Engineer: The target is a bacteriophage protein.

Target sequence: MSDRVIECASRAGRDFSEFMKGEKGMMEALASVDEFGEQLRLNGCVNHHFVSYMMRNSIMQAFMDMAKAERKEERRRKRAEAKAKAKAKAKVK

Starting binder: MSKEELVEEFRKELEKEAKKAVRELYKAFGLDDEKEIEKVIDVIVEEYTKMFKKLVEKGIVKSKDFIKPVITIALALALGAIASELSKS

Modelled complex:
């Protein structure tokens, strides 16, 4: 039992880059939450619906937060480009 | 923030969250094997920090704003897989 669980935890570190970039990644994460909720149900946890609901919301928020982080990085890049252009223009004069 | 600082901040935050999540999972299954719990936490932290480091090195993660959402998704995946294994007893 414990060796199997430990090896399972080790394998959970698969490449996130493919997993995190698309709609498929979010669907797989939500499926994991559903599996977790089902295992809680089978083991008699009466709050399993609430836990599943909260975790699904957290996953959707996490994907939104990653999209926000991407937009924030794009704004930072645009600012850096504008600053570099202004600096180069000033030196030409 | 340096790539090394990003990875170290991720590791620290992941360790905090994994400790809570794995302990609550084992409690939900009525299990209290502290040796196994600590080992599972250590493996999660090590493996997911390696993956985060790869995302930083590839330029996919560029700021600390990615840390919390990546942890949330990583733990959901890890908890789902571990819960499935624990139920196979």
């Amino acid at each position: 039992m414990s060796d199997r669980v430990i090896e399972c935890a080790s394998r959970a570190g698969r490449d996130f880059s493919e997993f995190m970039k698309g709609e498929k990644g979010m669907m797989e994460a939500l499926a994991s939450v559903d599996e977790f909720g089902e295992q809680l149900r089978l083991n008699g946890c009466v709050n399993h619906h609430f836990v599943s609901y909260m975790m699904r919301n957290s996953i959707m928020q996490a994907f939104m937060d990653m999209a926000k982080a991407e937009r924030k990085e794009e704004r930072r890049r645009k600012r850096a480009e504008a600053k570099a252009k202004a600096k180069a223009k000033a030196k030409v004069k | 923030m340096s790539k090394e600082e990003l990875v170290e901040e991720f590791r620290k935050e992941l360790e905090k969250e994994a400790k809570k999540a794995v302990r609550e999972l084992y409690k939900a299954f009525g299990l209290d094997d502290e040796k196994e719990i600590e080992k599972v936490i250590d493996v999660i932290v090590e493996e997911y920090t390696k993956m985060f480091k790869k995302l930083v090195e590839k330029g996919i993660v560029k700021s600390k704003d990615f840390i919390k959402p990546v942890i949330t998704i990583a733990l959901a995946l890890a908890l789902g897989a571990i819960a499935s294994e624990l139920s196979k007893s």

Analyst: All structures and outcomes here are computed rather than measured, so real binding may differ.

Engineer: Does binding survive the binder changes D65L+G80N intact?

Analyst: No, it is predicted to weaken. Binder D65 forms a salt bridge with target K72, which leucine cannot make. G80 lies close to target S32, E35 and F36, where asparagine may crowd the fit. The mutant has no reliable placement, so both explanations are inferences.

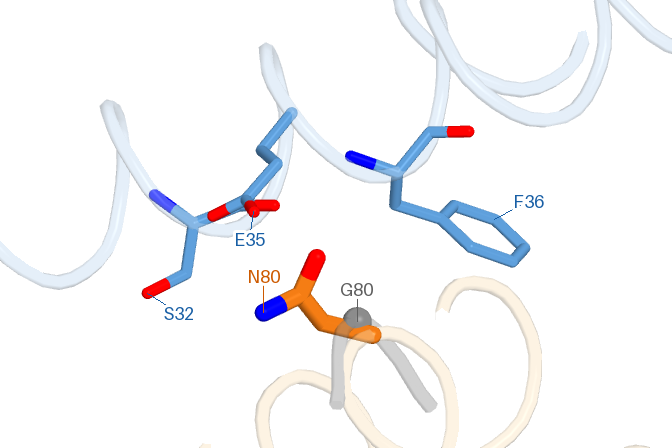
G80N beside target S32, E35 and F36, with the old side chain gray, the new one orange and target residues blue. Only one of the repeated predictions is pictured each time, with dashes for its possible hydrogen bonds; the text counts only contacts that most of the models share.

Engineer: Does L25F+L55V give the target a stronger partner than the baseline, our best design so far?

Analyst: No, a weaker one, by prediction. Binder L25 rests against target F36, and L55 against F16 and S17. One side chain grows and the other shrinks, but the mutant's position is too uncertain to show which matters.

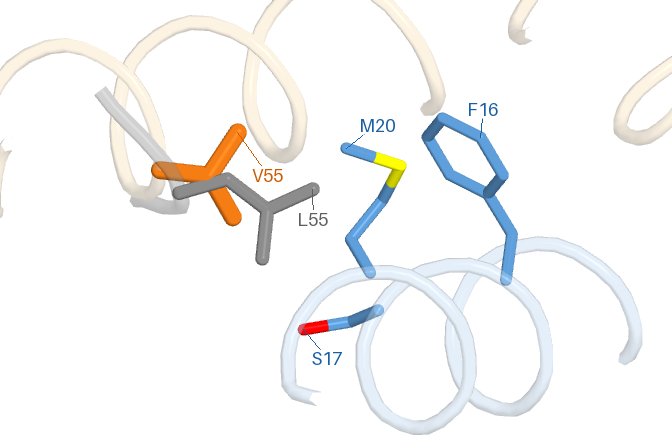
L55V with target F16, S17 and M20.

Engineer: Should L77V+E85M bind worse than the baseline?

Analyst: Yes, far worse in the prediction, with no dependable pose. On the binder's third helix, L77 meets target F16 and A29, and E85 meets R4 and C8. Valine may fall short of that hydrophobic patch, while methionine removes a negative charge beside the arginine.

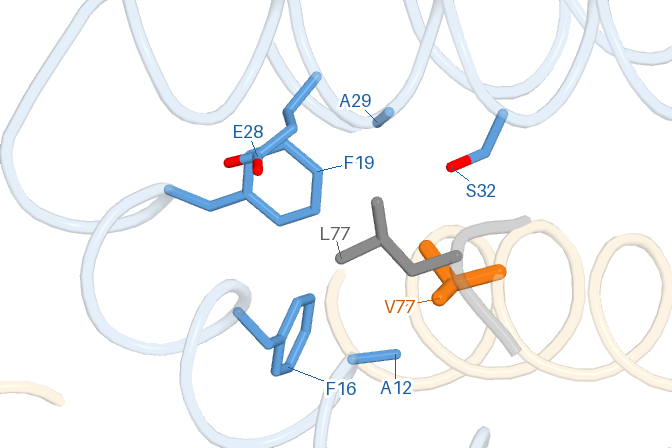
L77V with target residues including F16, F19 and A29.

Engineer: Does binding hold up under L79F+A83G?

Analyst: No, it is expected to weaken. Binder L79 and A83 both lean on target F36, and A83 also reaches Q39. Phenylalanine adds bulk, while glycine removes a side chain and tends to loosen helices. Either could explain why the complex becomes uncertain.

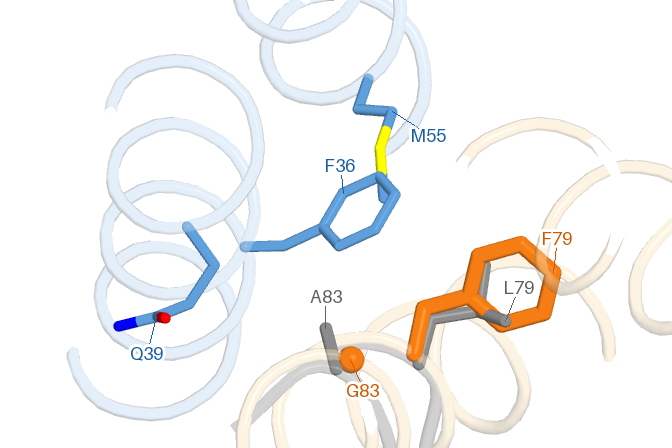
A83G and L79F with target F36, Q39 and M55.

Engineer: Is F29Y+K88M a stronger partner?

Analyst: No, it is modelled as weaker, without a trustworthy placement. Binder F29, on the first helix, touches target N43, and K88 has no lasting target contact. Tyrosine's added hydroxyl may fit poorly, but the contacts don't settle the cause.

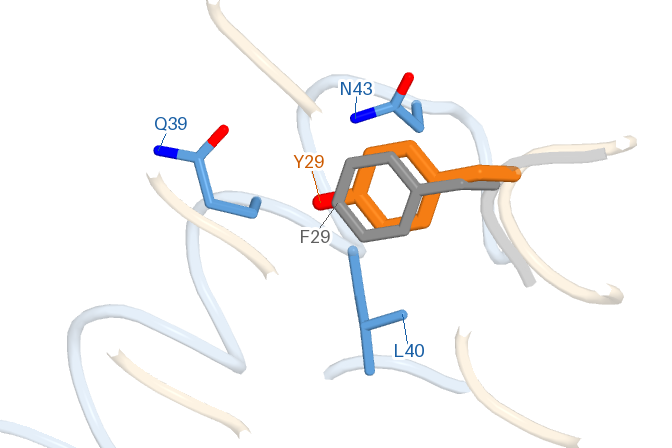
F29Y with target Q39, L40 and N43.

Engineer: Should V43N+F66A fall below the baseline?

Analyst: Yes, predicted binding is worse, and the pose is unresolved. Binder V43, on the second helix, grazes target I6, A9 and S10, while F66 covers A69 and E70. Asparagine adds polarity and alanine removes a ring, so lost hydrophobic cover is a plausible reason.

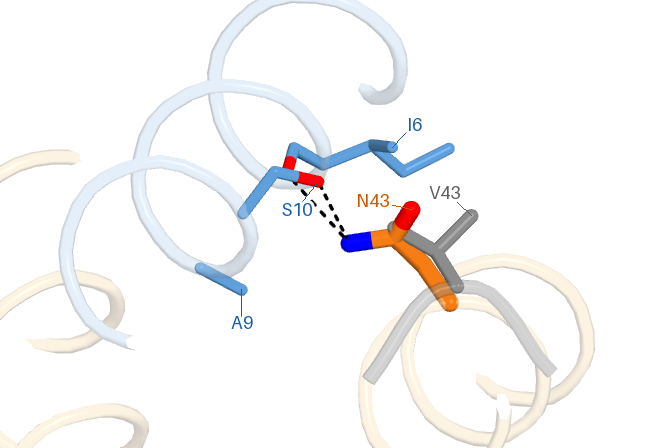
V43N with target I6, A9 and S10.

Engineer: Does binding survive Y48H+A83H?

Analyst: Yes, and it is predicted to improve, making this the baseline. Binder H48 keeps tyrosine's contacts with target A12 and G13 and adds F16. Position 83 trades target F36 and Q39 for L40 and V51, plausibly through histidine's longer reach. Elsewhere, binder K62 gains a salt bridge with target E70, while binder L25 and F29 lose their contacts. Neither histidine can be credited alone.

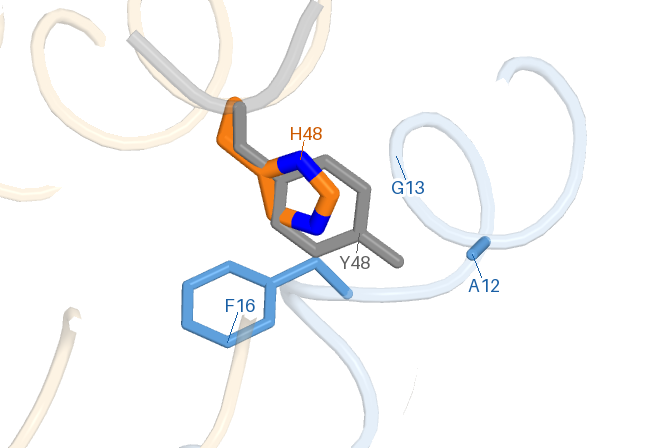
Y48H with target A12, G13 and F16.

Engineer: Does H48F+A81Y make a stronger partner?

Analyst: No, a far weaker one is predicted, with no clear placement. Binder H48 sits against target A12, G13 and F16, and A81 against F36. Phenylalanine removes histidine's polar nitrogens, and tyrosine may be too large for alanine's space.

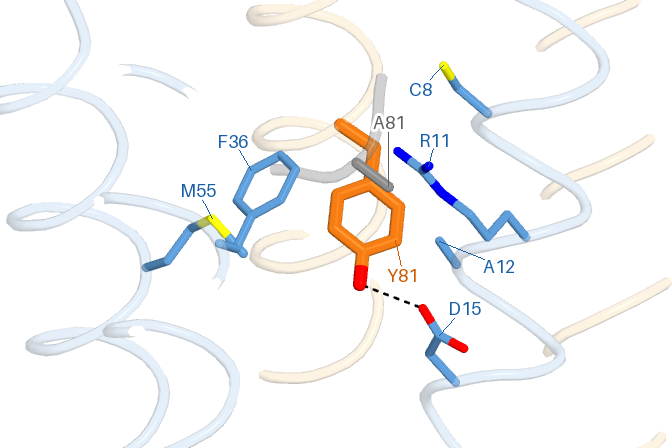
A81Y with target residues including A12, F36 and M55.

Engineer: Should H48F+A78V bind worse than the baseline?

Analyst: Yes, worse as modelled. Binder F48 keeps histidine's neighbors, and position 78 goes from brushing target A12 to resting on A9 and A12. Binder L77 gains target F16, while binder E47 loses target G13. These contacts don't explain the decline, though both mutants with H48F fare poorly.

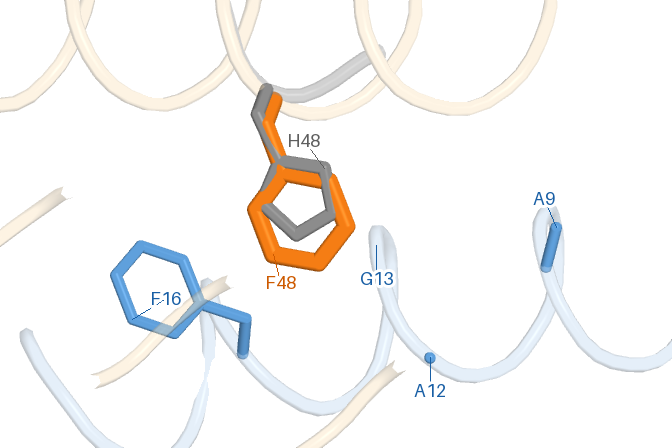
H48F with target A9, A12, G13 and F16.

Engineer: Does binding come through M51K+A81Y intact?

Analyst: No, it is expected to weaken sharply, and the pose is unreliable. Binder M51 now touches target R14, which could repel a lysine. A81Y again puts a large ring where alanine meets target F36. Both mutants carrying it drop steeply, suggesting crowding.

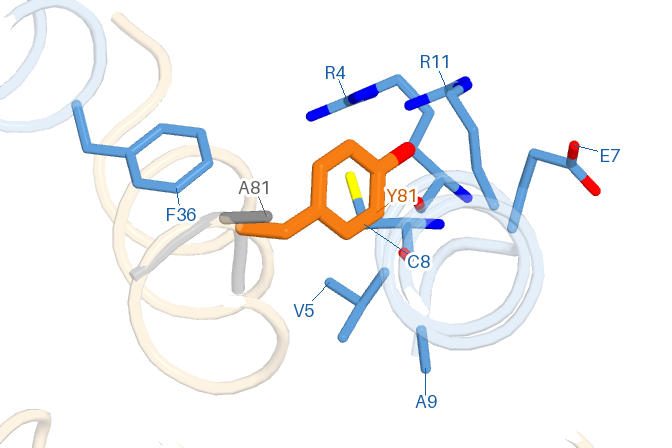
A81Y laid onto the earlier design's pose, with target residues including C8, R11 and F36.

Engineer: Does the target get a stronger partner in V70I+S87A?

Analyst: Yes, a stronger one by prediction, and it becomes the baseline. Binder I70 keeps valine's contacts with target F16 and M20 and also reaches M66. Position 87 gives up a hydrogen bond to target N43, leaving alanine only lightly touching L40, N43 and C45. Fuller hydrophobic packing may outweigh that loss, though neither change is isolated.

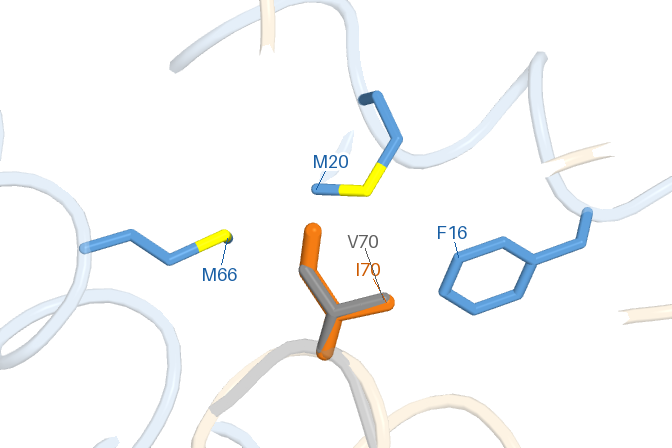
V70I with target F16, M20 and M66.

Engineer: Should I44Y+L77M bind worse?

Analyst: Yes, much worse in the model, with no settled pose. Binder I44 just reaches target A9, and L77 nestles among F19, A29 and I59. Tyrosine may crowd the first site, and flexible methionine may fill the second less snugly.

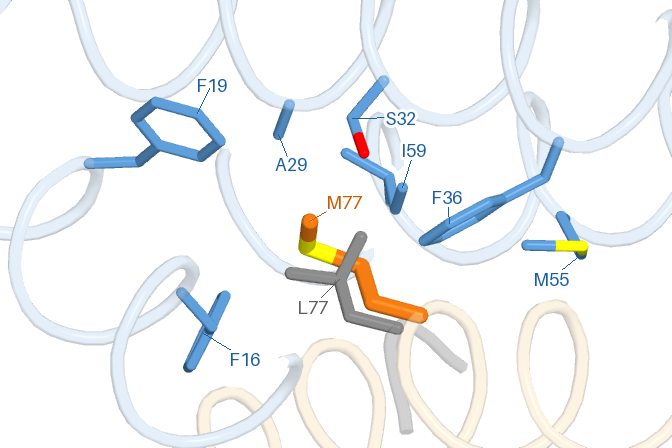
L77M with target residues including F19, A29 and I59.

Engineer: Does binding withstand V40F+H83F?

Analyst: No, predicted binding falls steeply and the placement is uncertain. Binder V40 skims target V5, I6 and A9, and H83 lies against L40 and V51. Both neighborhoods are hydrophobic, yet they may lack room for the larger rings.

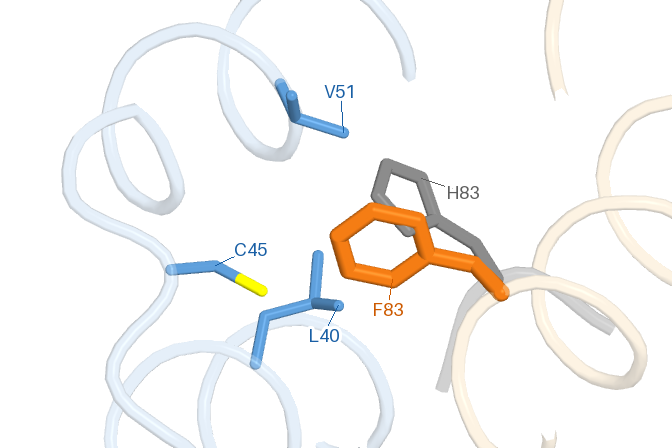
H83F laid onto the earlier design's pose, with target L40, C45 and V51.

Engineer: Is F66I+L77M a stronger partner than the baseline?

Analyst: No, it is computed to be far weaker, again without a reliable pose. Isoleucine replaces the binder's flat ring over target A69 and E70, and methionine replaces leucine among target F19, A29 and I59. Every replacement of L77 so far accompanies a large loss, hinting that leucine's shape matters.

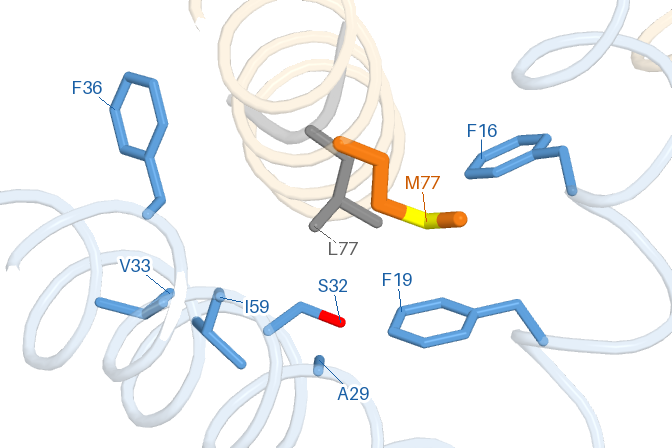
L77M with target residues including F16, F19, A29 and I59.

Engineer: Should I70S+I82T bind worse than the baseline?

Analyst: Yes, far worse is the prediction. Binder S70 still touches target F16 and M20 but loses M66, and T82 keeps target V5 but loses A9. Binder L77 also leaves target A29 and I59. Despite new contacts elsewhere, these smaller, polar side chains probably cover the hydrophobic surface poorly.

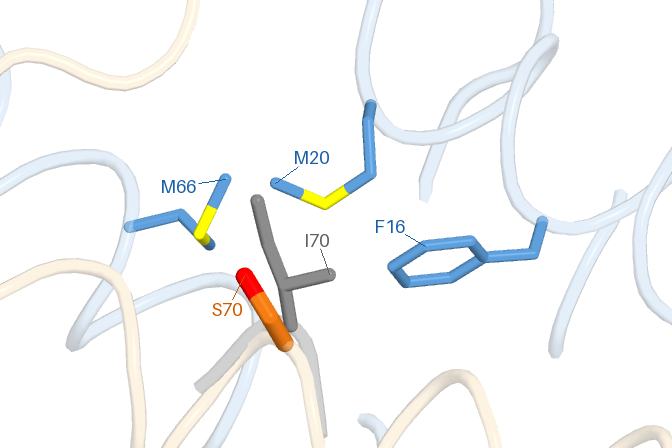
I70S with target F16, M20 and M66.

Engineer: Does binding stay intact with E36Y+S84E?

Analyst: No, a large loss is predicted, and the pose is doubtful. Binder E36 touches target S2, and S84 hydrogen-bonds to the backbone of target F36. Tyrosine removes a charge at the first site, while glutamate lacks serine's hydroxyl and probably cannot keep that bond.

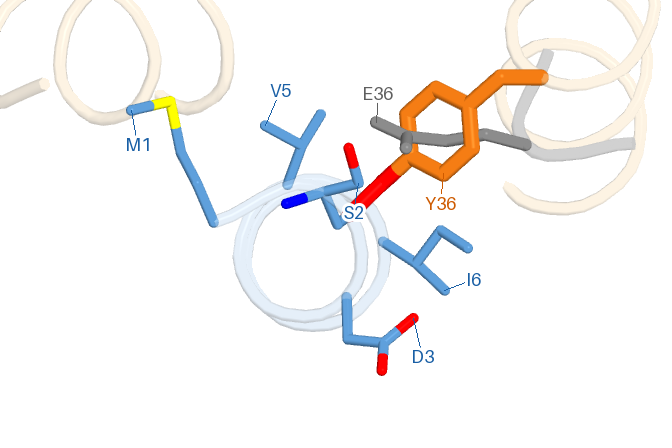
E36Y with target M1, S2, D3, V5 and I6.

Engineer: Does E36I+H83V offer a stronger partner?

Analyst: No, a much weaker one is expected, with no firm placement. The binder again loses its glutamate beside target S2. Valine may not reach target L40 and V51 as histidine does, and both new side chains are less favorable in helices than alanine or leucine.

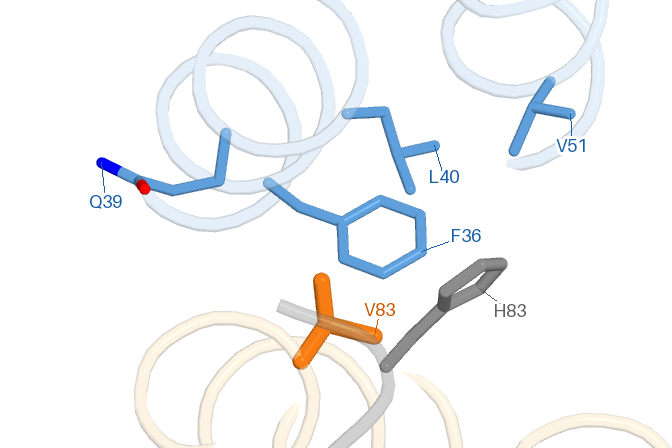
H83V with target F36, Q39, L40 and V51.

Engineer: Should M51K+L55V bind worse than the baseline?

Analyst: No, it is predicted to bind better and becomes the baseline. In the preceding design, binder M51 touches target F16 and S17. K51 instead lies along S17 and M20, perhaps using its hydrocarbon stem. V55 keeps leucine's contact with target M20, which binder F52 now joins, although the binder's K62 salt bridge is lost. Both changes appear earlier in weaker mutants, so their value may depend on their companions and the baseline.

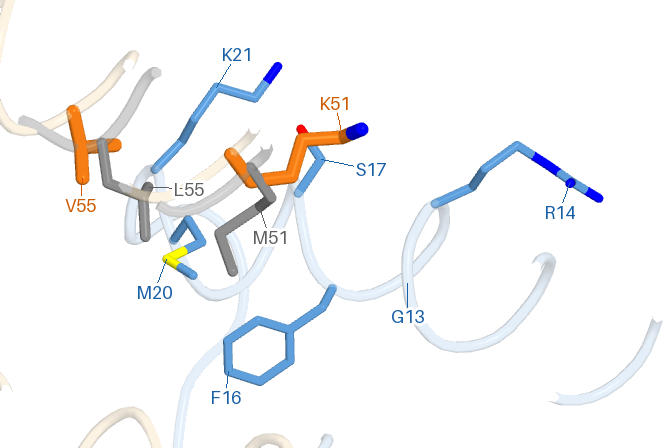
M51K and L55V with target residues including F16, S17 and M20.

Engineer: Which design is best overall?

Analyst: The one carrying Y48H+M51K+L55V+V70I+A83H+S87A. Its interface is confidently modelled, and its predicted binding is far better than the starting binder's.

Final binder: MSKEELVEEFRKELEKEAKKAVRELYKAFGLDDEKEIEKVIDVIVEEHTKKFKKVVEKGIVKSKDFIKPIITIALALALGAIHSELAKS

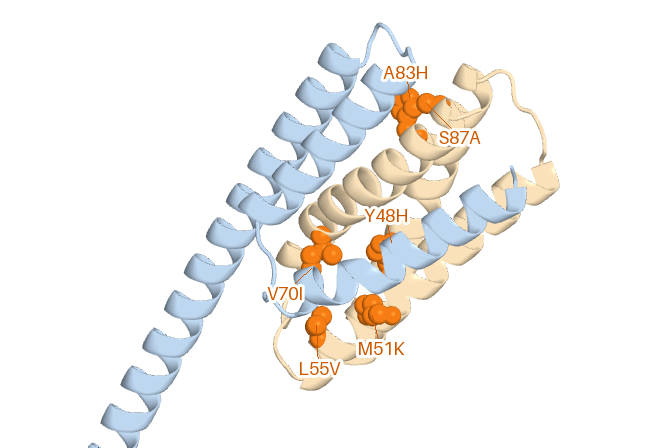
The final complex, with the target pale blue, the binder pale orange and side chains that differ from the start as orange spheres.

Engineer: What does this target want from a binder?

Analyst: The predictions favor closely fitted hydrophobic side chains on the binder's third helix: I70 against target F16 and M20, I73 against F16, A62 and F63, and L77 against F16, F19 and A29. Binder F66 covers target A69 and E70, I82 covers V5 and A9, and a small A81 meets F36.

They also favor histidine at binder 48, beside target G13 and F16, and at 83, beside target L40 and V51, with binder K51 and V55 together near target M20. The polar contacts to keep are binder D65 with target K72, E85 with R4, and S84 with the F36 backbone.

They disfavor replacing binder L77, H83 or E36, placing small polar residues at 70 and 82, and adding large rings at 40, 44 or 81. Every change is assessed in a pair, so each single-position preference remains an inference.